Student: Which surface does this minibinder cover on its target, the phosphate ABC transporter substrate-binding protein from Pseudoalteromonas?

The target sequence is MLRASLFLLLLFSALAQAQQDIVVIVNKTNPTDALSHKAVVDMFMGKYLAFPDGSMAQTYDYQKDSQIRSTFLSAITGRSINQINAYWSRVRFSGKVSPPQIFPDVMTVLDKVAHTANAVAYVPAHTVTAQVKVVYTIAQ

The starting binder is MTAIEQLKKIIKIYEKAKGKNLDEFDKEQANFFDNYDISKLTEEQKQQIRDHHDETEKAGLDDGKQDYLLLKLVLKLLQQ

Tutor: It covers a helix and nearby loops, rich in positive charge. All structures and outcomes here are a model's predictions, plausible but not verified by measurement. The target's Lys64, Arg79, Arg90, Arg92 and Lys96 pair with binder aspartates, while its Phe93 sits against the binder's Phe33, Tyr36, Ile38, Ile49 and Val74.

Student: Does F33V/H53E/Q66E/D67Y give better affinity than the starting design?

Tutor: No, predicted affinity is far poorer. The binder's Glu53 and Glu66 form salt bridges with target Arg90, while Tyr67 gives up that bridge for packing and a hydrogen bond to target Tyr87's backbone. Val33 still meets target Ser89 and Phe93. New charge pairs apparently cannot rescue this combination, and the start remains the working design.

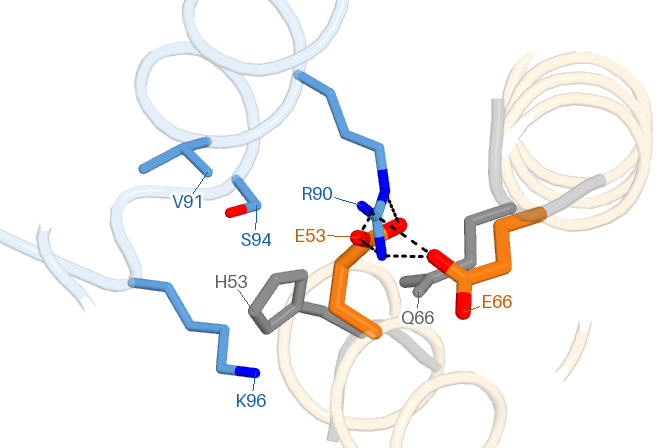
H53E and Q66E are shown by target Arg90, Ser94 and Lys96, with old side chains gray, new ones orange and target residues blue. Throughout, dashed lines are the polar contacts of just the one model drawn; a bond that most other predictions lack is treated as absent in the text.

Student: Is binding gained or reduced with D23A/K27V/D34E/H53Q?

Tutor: Reduced, in the prediction. The binder's Glu34 keeps the salt bridges to target Lys64 and Arg92 but loses the hydrogen bond to Ser89, perhaps because it is longer than aspartate. Val27 only grazes target Asn82, where lysine rested, and Gln53 moves from target Ser94 and Lys96 to Arg90.

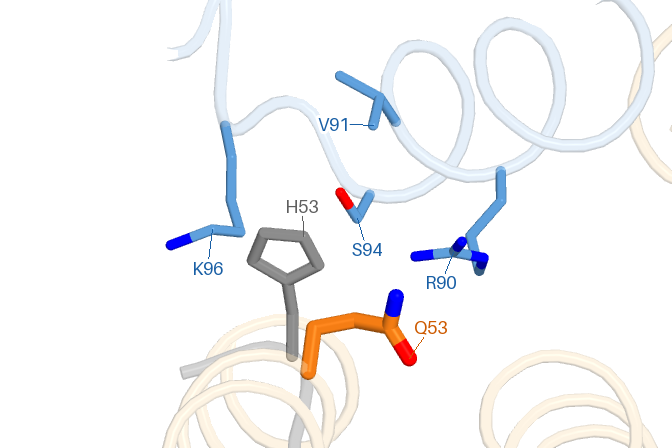
H53Q is shown with target Arg90, Val91, Ser94 and Lys96.

Student: After D23N/F33L/I38R/R50K, does binding go down?

Tutor: No, predicted binding goes up, and this candidate becomes the working design. The binder's Arg38 lies against target Phe93, as isoleucine did, and adds a hydrogen bond to its backbone. Arginine's long stem and polar tip suit that double role. Leu33 preserves contact with target Ser89 and Phe93, Asn23 stays peripheral, and Lys50 lacks the old packing against target Lys96. Elsewhere, binder Glu57 pairs with target Lys47. The backbone bond may help, but the four substitutions arrive together.

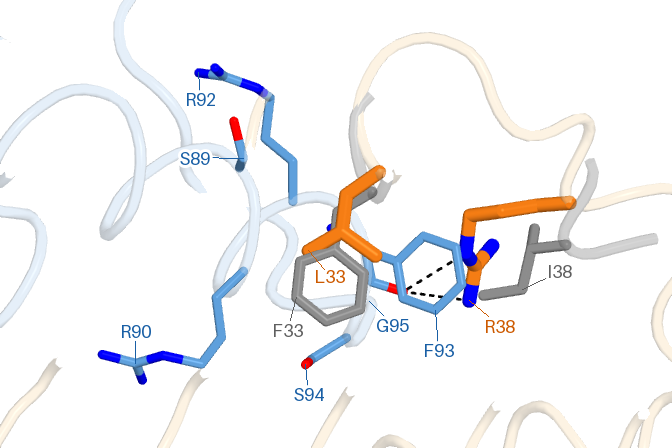
F33L and I38R are shown with target Ser89, Arg92, Phe93 and Ser94.

Student: Would skipping L33V/E57I/D63E/Q66M mean missing a better binder?

Tutor: No, modelled binding declines. The binder's Ile57 loses salt bridges to target Lys47 and Arg90, and Met66 touches Arg90 without glutamine's hydrogen bond. Val33 and Glu63 keep their predecessors' partners, so the lost polar contacts are a plausible cause.

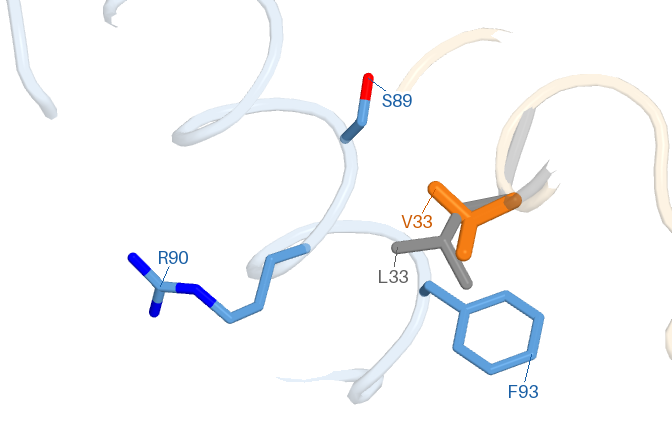
L33V is shown with target Ser89, Arg90 and Phe93.

Student: Does A30L/R38L/L70F/V74T improve on the working design's affinity?

Tutor: No, computed affinity is much poorer. The binder's Leu38 no longer bonds to the backbone of target Phe93, and Thr74 loses touch with that residue. Leu30 adds packing against target Asn82 and Asn85, and Phe70 against Phe93, but binder Asp34 loses its bond to target Ser89. The added bulk does not seem to compensate.

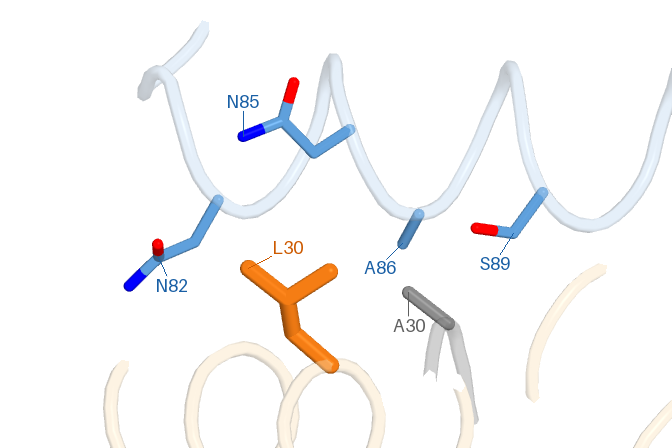
A30L is shown with target Asn82, Asn85, Ala86 and Ser89.

Student: Does Y36H/L41Y/I49R/H53Y strengthen or weaken binding?

Tutor: It greatly weakens predicted binding, and the binder shifts position. Its His36 and Arg49 lose the packing that tyrosine and isoleucine gave target Phe93, and Tyr53 leaves target Arg90 and Ser94. The hydrogen bonds from binder Arg38 and Gln66 also disappear. Disturbing the nonpolar surroundings of Phe93 may unseat the binder.

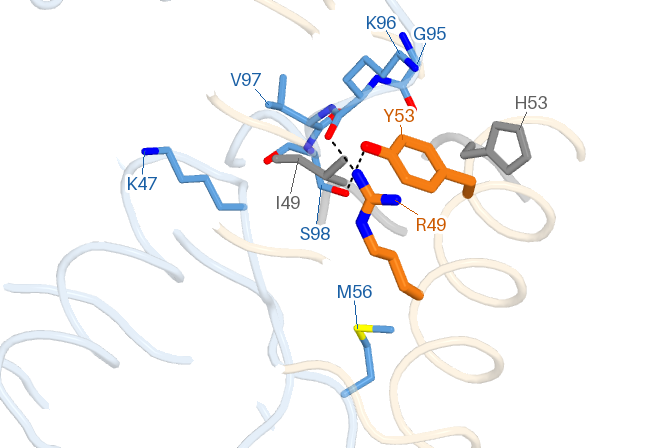
H53Y and I49R are shown near target Gly95, Lys96 and Val97, with the old binder laid onto the new pose.

Student: Does binding fall after A30G/L33A/E57M/L70Q?

Tutor: Yes, it is predicted to fall. The binder's Gln70 gains a hydrogen bond to target Arg90's backbone, but Met57 gives up the salt bridges to target Lys47 and Arg90. Ala33 still reaches target Ser89 and Phe93, though with less surface than leucine, and Gly30 may make the binder's second helix less stable.

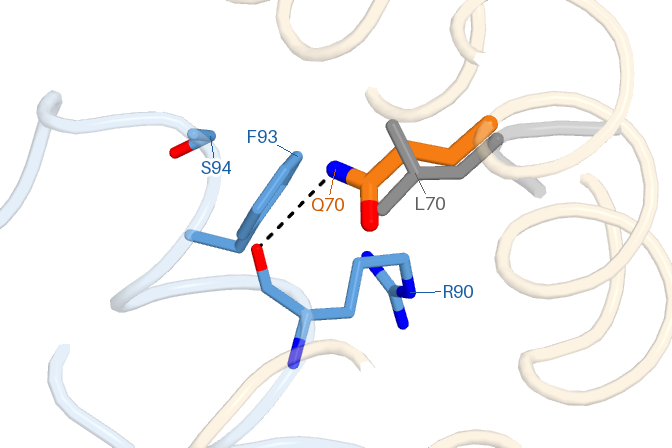
L70Q is shown with target Arg90, Phe93 and Ser94.

Student: Would leaving out Q29T/H53D/D63L/L70H mean overlooking a better binder?

Tutor: Yes, it is expected to bind better and becomes the working design. The binder's Leu63 trades salt bridges with target Arg79 and Arg90 for packing against Arg79, Gln83 and Tyr87. Even these polar residues offer carbon surfaces that can suit leucine. Thr29 settles against target Ala86, Asp53 stays beside target Arg90 and Ser94, and His70 reaches target Phe93 as well as Arg90. Binder Leu41 also closes on Phe93, while Glu57 switches from target Lys47 to Lys96. The gain belongs to the whole set.

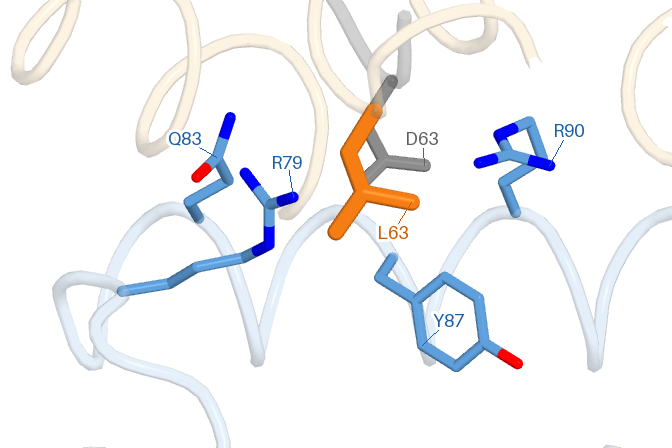
D63L is shown with target Arg79, Gln83, Tyr87 and Arg90.

Student: Does I13L/D51K/H52N/L71N give better affinity than the working design?

Tutor: No, predicted affinity is about equal. None of these binder positions touches the target consistently, before or after, which fits the result. The substitutions are not carried forward.

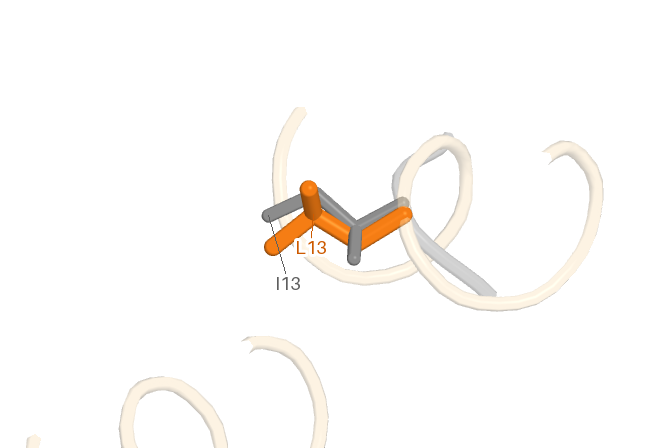
I13L is shown with no target residue close enough to draw.

Student: Is binding gained or reduced with K27H/D34Y/K50L/D54E?

Tutor: Sharply reduced, the model predicts. The binder's Tyr34 packs against target Arg92 and makes a backbone hydrogen bond with it, but loses aspartate's salt bridges to Lys64 and Arg92 and its bond to Ser89. Target Phe93 also loses packing from binder Leu33 and Tyr36, and the bond from Arg38. Glu54 keeps its pairing with target Lys96, which Leu50 leaves for Ser94. Losing the acid at 34 may loosen the neighbouring contacts.

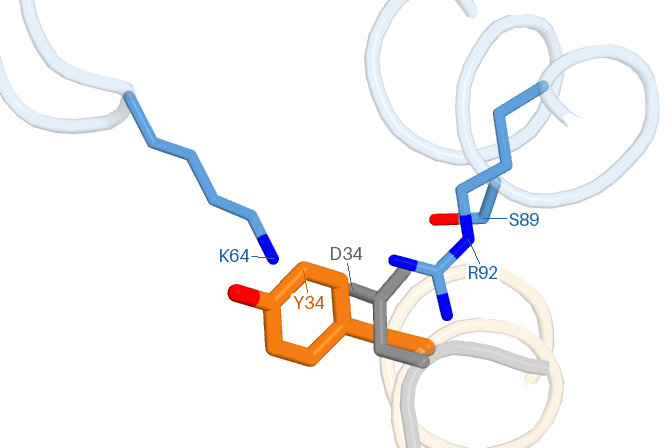
D34Y is shown with target Lys64, Ser89 and Arg92.

Student: With A30M/Y36F/I49S/K50I, does binding go down?

Tutor: Yes, computed binding drops a long way. The binder's Phe36 loses steady contact with target Phe93, despite lacking only tyrosine's hydroxyl, and the small Ser49 no longer reaches target Ser94. Ile50 moves from target Lys96 to Ser94, and Met30 meets target Asn85 and Ala86, apparently without offsetting those losses.

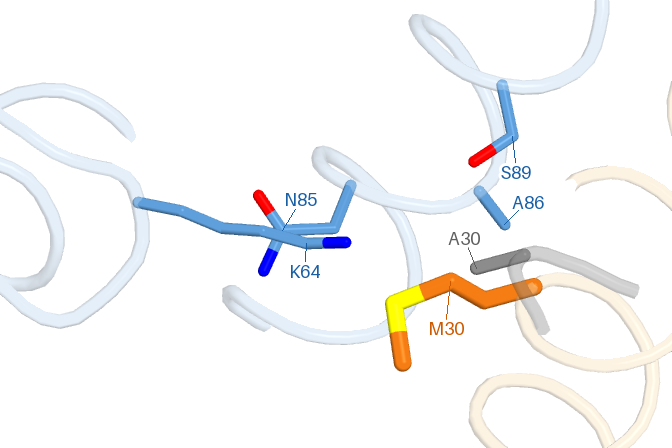
A30M is shown with target Lys64, Asn85, Ala86 and Ser89.

Student: Would I miss a better binder by passing over D34E/Y36H/E57P/L63Q?

Tutor: No, predicted binding declines steeply. The binder's Glu34 holds only target Lys64, losing Arg92 and Ser89, and His36 lets go of target Phe93. Pro57 removes the salt bridge to target Lys96 and may distort the binder's third helix. Gln63 hydrogen-bonds to target Arg79 and the backbone of Gln83, but lacks leucine's contact with Tyr87.

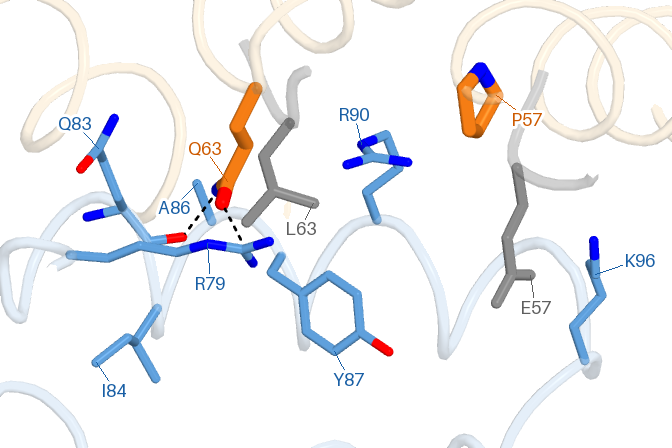
L63Q and E57P are shown with target Arg79, Gln83, Tyr87 and Lys96.

Student: Does binding decrease after L33T/R38A/D54E/D67I?

Tutor: Yes, predicted binding is far weaker. The model cannot place this candidate reliably, so its contacts are unknown. In the working design, Leu33 and Arg38 hold target Phe93, and Asp67 pairs with target Arg90. Disturbing both sites could be the cause.

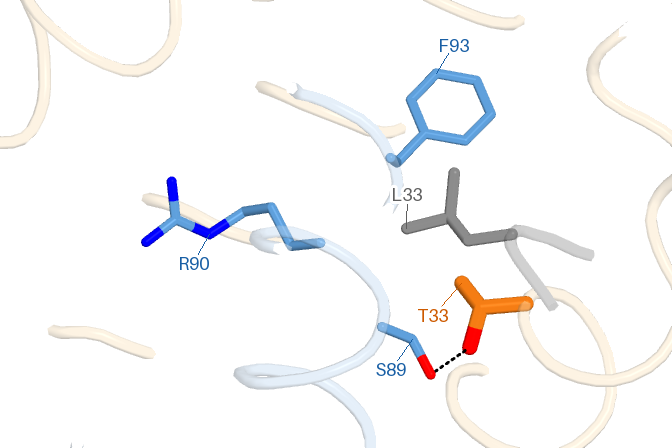
L33T is shown with target Ser89, Arg90 and Phe93.

Student: Is binding gained or lost with T29W/D53Y/Q66D/H70E?

Tutor: Much is lost, according to the model. The binder's Trp29 leaves target Ala86, and the shorter Asp66 loses the hydrogen bond to target Arg90. Glu70 forms a salt bridge with Arg90, but both it and binder Leu41 lose touch with target Phe93. Tyr53 adds packing against target Val91 and Lys96, so broader contact at one position is no guarantee of improvement.

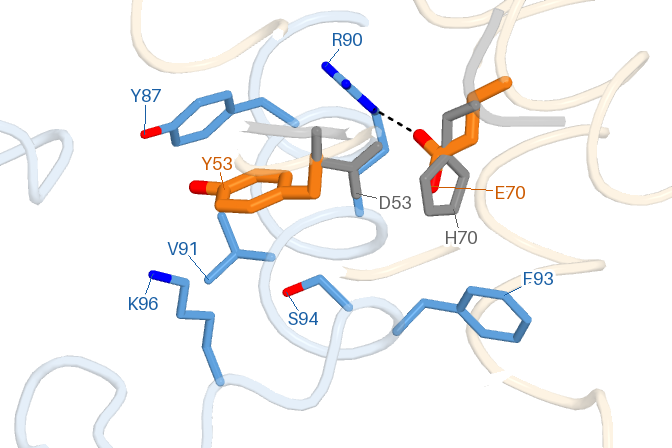
D53Y and H70E are shown with target Arg90, Val91, Phe93 and Lys96.

Student: After D34R/R38L/K50H/E57S, does binding drop?

Tutor: Yes, it is expected to drop greatly. No dependable bound arrangement emerges, so we can reason only from the old contacts. The binder's Arg34 puts a positive charge where aspartate paired with target Lys64 and Arg92, probably repelling them. The side chain of Leu38 cannot hydrogen-bond to target Phe93, and Ser57 has no charge to offer target Lys96.

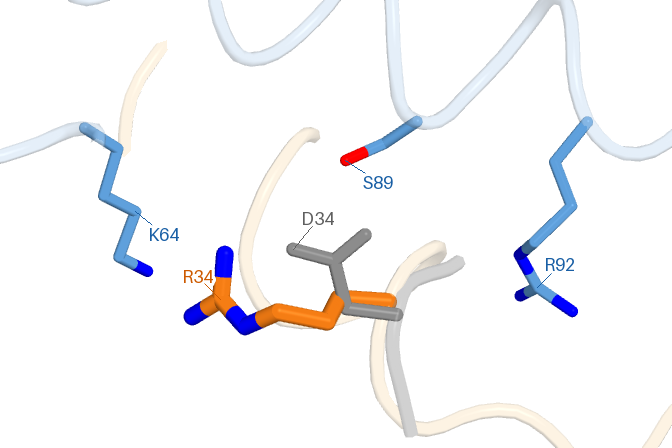
D34R is shown with target Lys64, Ser89 and Arg92.

Student: Would omitting I49L/K50R/E57N/D67E cost us a better binder?

Tutor: No, predicted binding is about the same, so the working design stays. The binder's Leu49 adds contact with target Phe93, Arg50 bonds to the backbone of target Ser94, and Glu67 keeps the bridge to target Arg90. Meanwhile, Asn57 loses target Lys96 and binder His70 loses Phe93. These gains and losses may cancel.

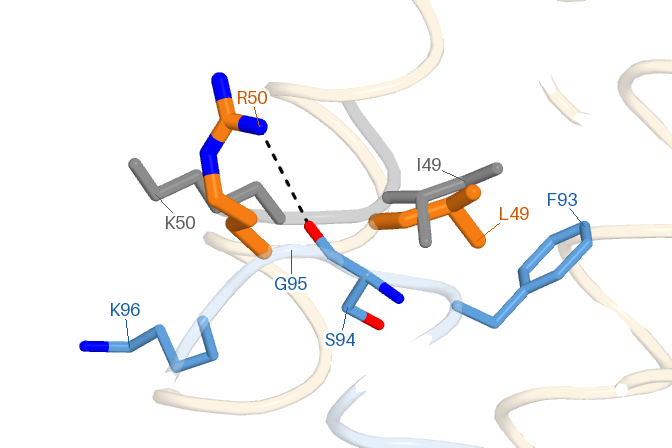
K50R and I49L are shown with target Phe93, Ser94, Gly95 and Lys96.

Student: Does L33Y/L41Y/K50R/D53S give better affinity?

Tutor: No, modelled affinity is far poorer. The binder's Tyr33 and Tyr41 keep the leucines' partners, including target Phe93. Ser53 hydrogen-bonds to target Arg90 in place of packing against Arg90 and Ser94, and Arg50 leaves target Lys96. The contacts do not readily explain so large a fall, though the tyrosines may crowd the site.

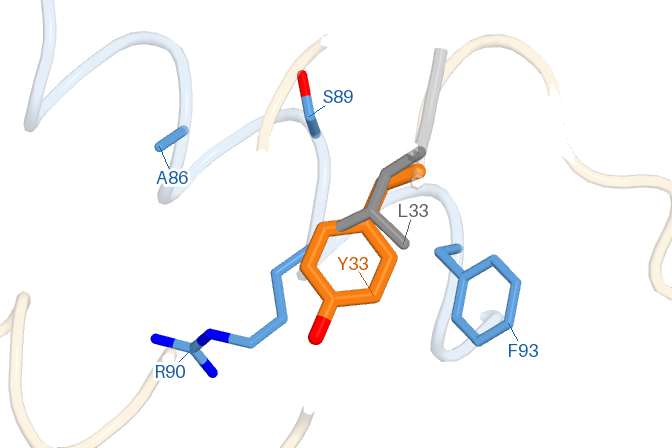
L33Y is shown with target Ala86, Ser89, Arg90 and Phe93.

Student: Which design comes out best overall?

Tutor: The one combining D23N/F33L/I38R/R50K with Q29T/H53D/D63L/L70H. It is predicted to bind far better than the start, with a confidently modelled interface in which its Asn23 also hydrogen-bonds to target Asn82.

Its sequence is MTAIEQLKKIIKIYEKAKGKNLNEFDKETANFLDNYDRSKLTEEQKQQIKDHDDETEKAGLDLGKQDYLHLKLVLKLLQQ

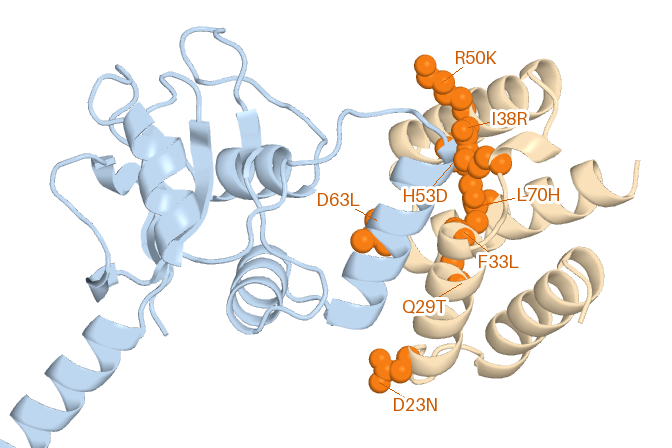
The whole final complex is shown with the target pale blue, the binder pale orange and side chains that differ from the start as orange spheres.

Student: What does this target want from a binder?

Tutor: Since the substitutions come in groups, preferences at single positions are inferences. The predictions favor enclosing target Phe93 with the binder's Leu33, Tyr36, Leu41 and His70, while Arg38 both packs against it and bonds to its backbone. Nearby, binder position 49 suits isoleucine or leucine against target Ser94.

They also favor well-placed acids. Binder Asp34 links target Lys64, Arg92 and Ser89, and every candidate replacing it fares worse, even with glutamate. Target Arg90 is met by an acid at binder position 67 and a hydrogen bond from Gln66, and target Lys96 by acids at 54 and 57, although the loss of the latter can apparently be offset. Charge is not needed everywhere, since the best design lays Leu63 against target Arg79, Gln83 and Tyr87.

The predictions argue against positive charge at binder position 34, bulky residues at 30, small ones at 33, polar ones at 49, and replacing Tyr36 or Arg38. Extra salt bridges to target Arg90 are not enough to make a better design.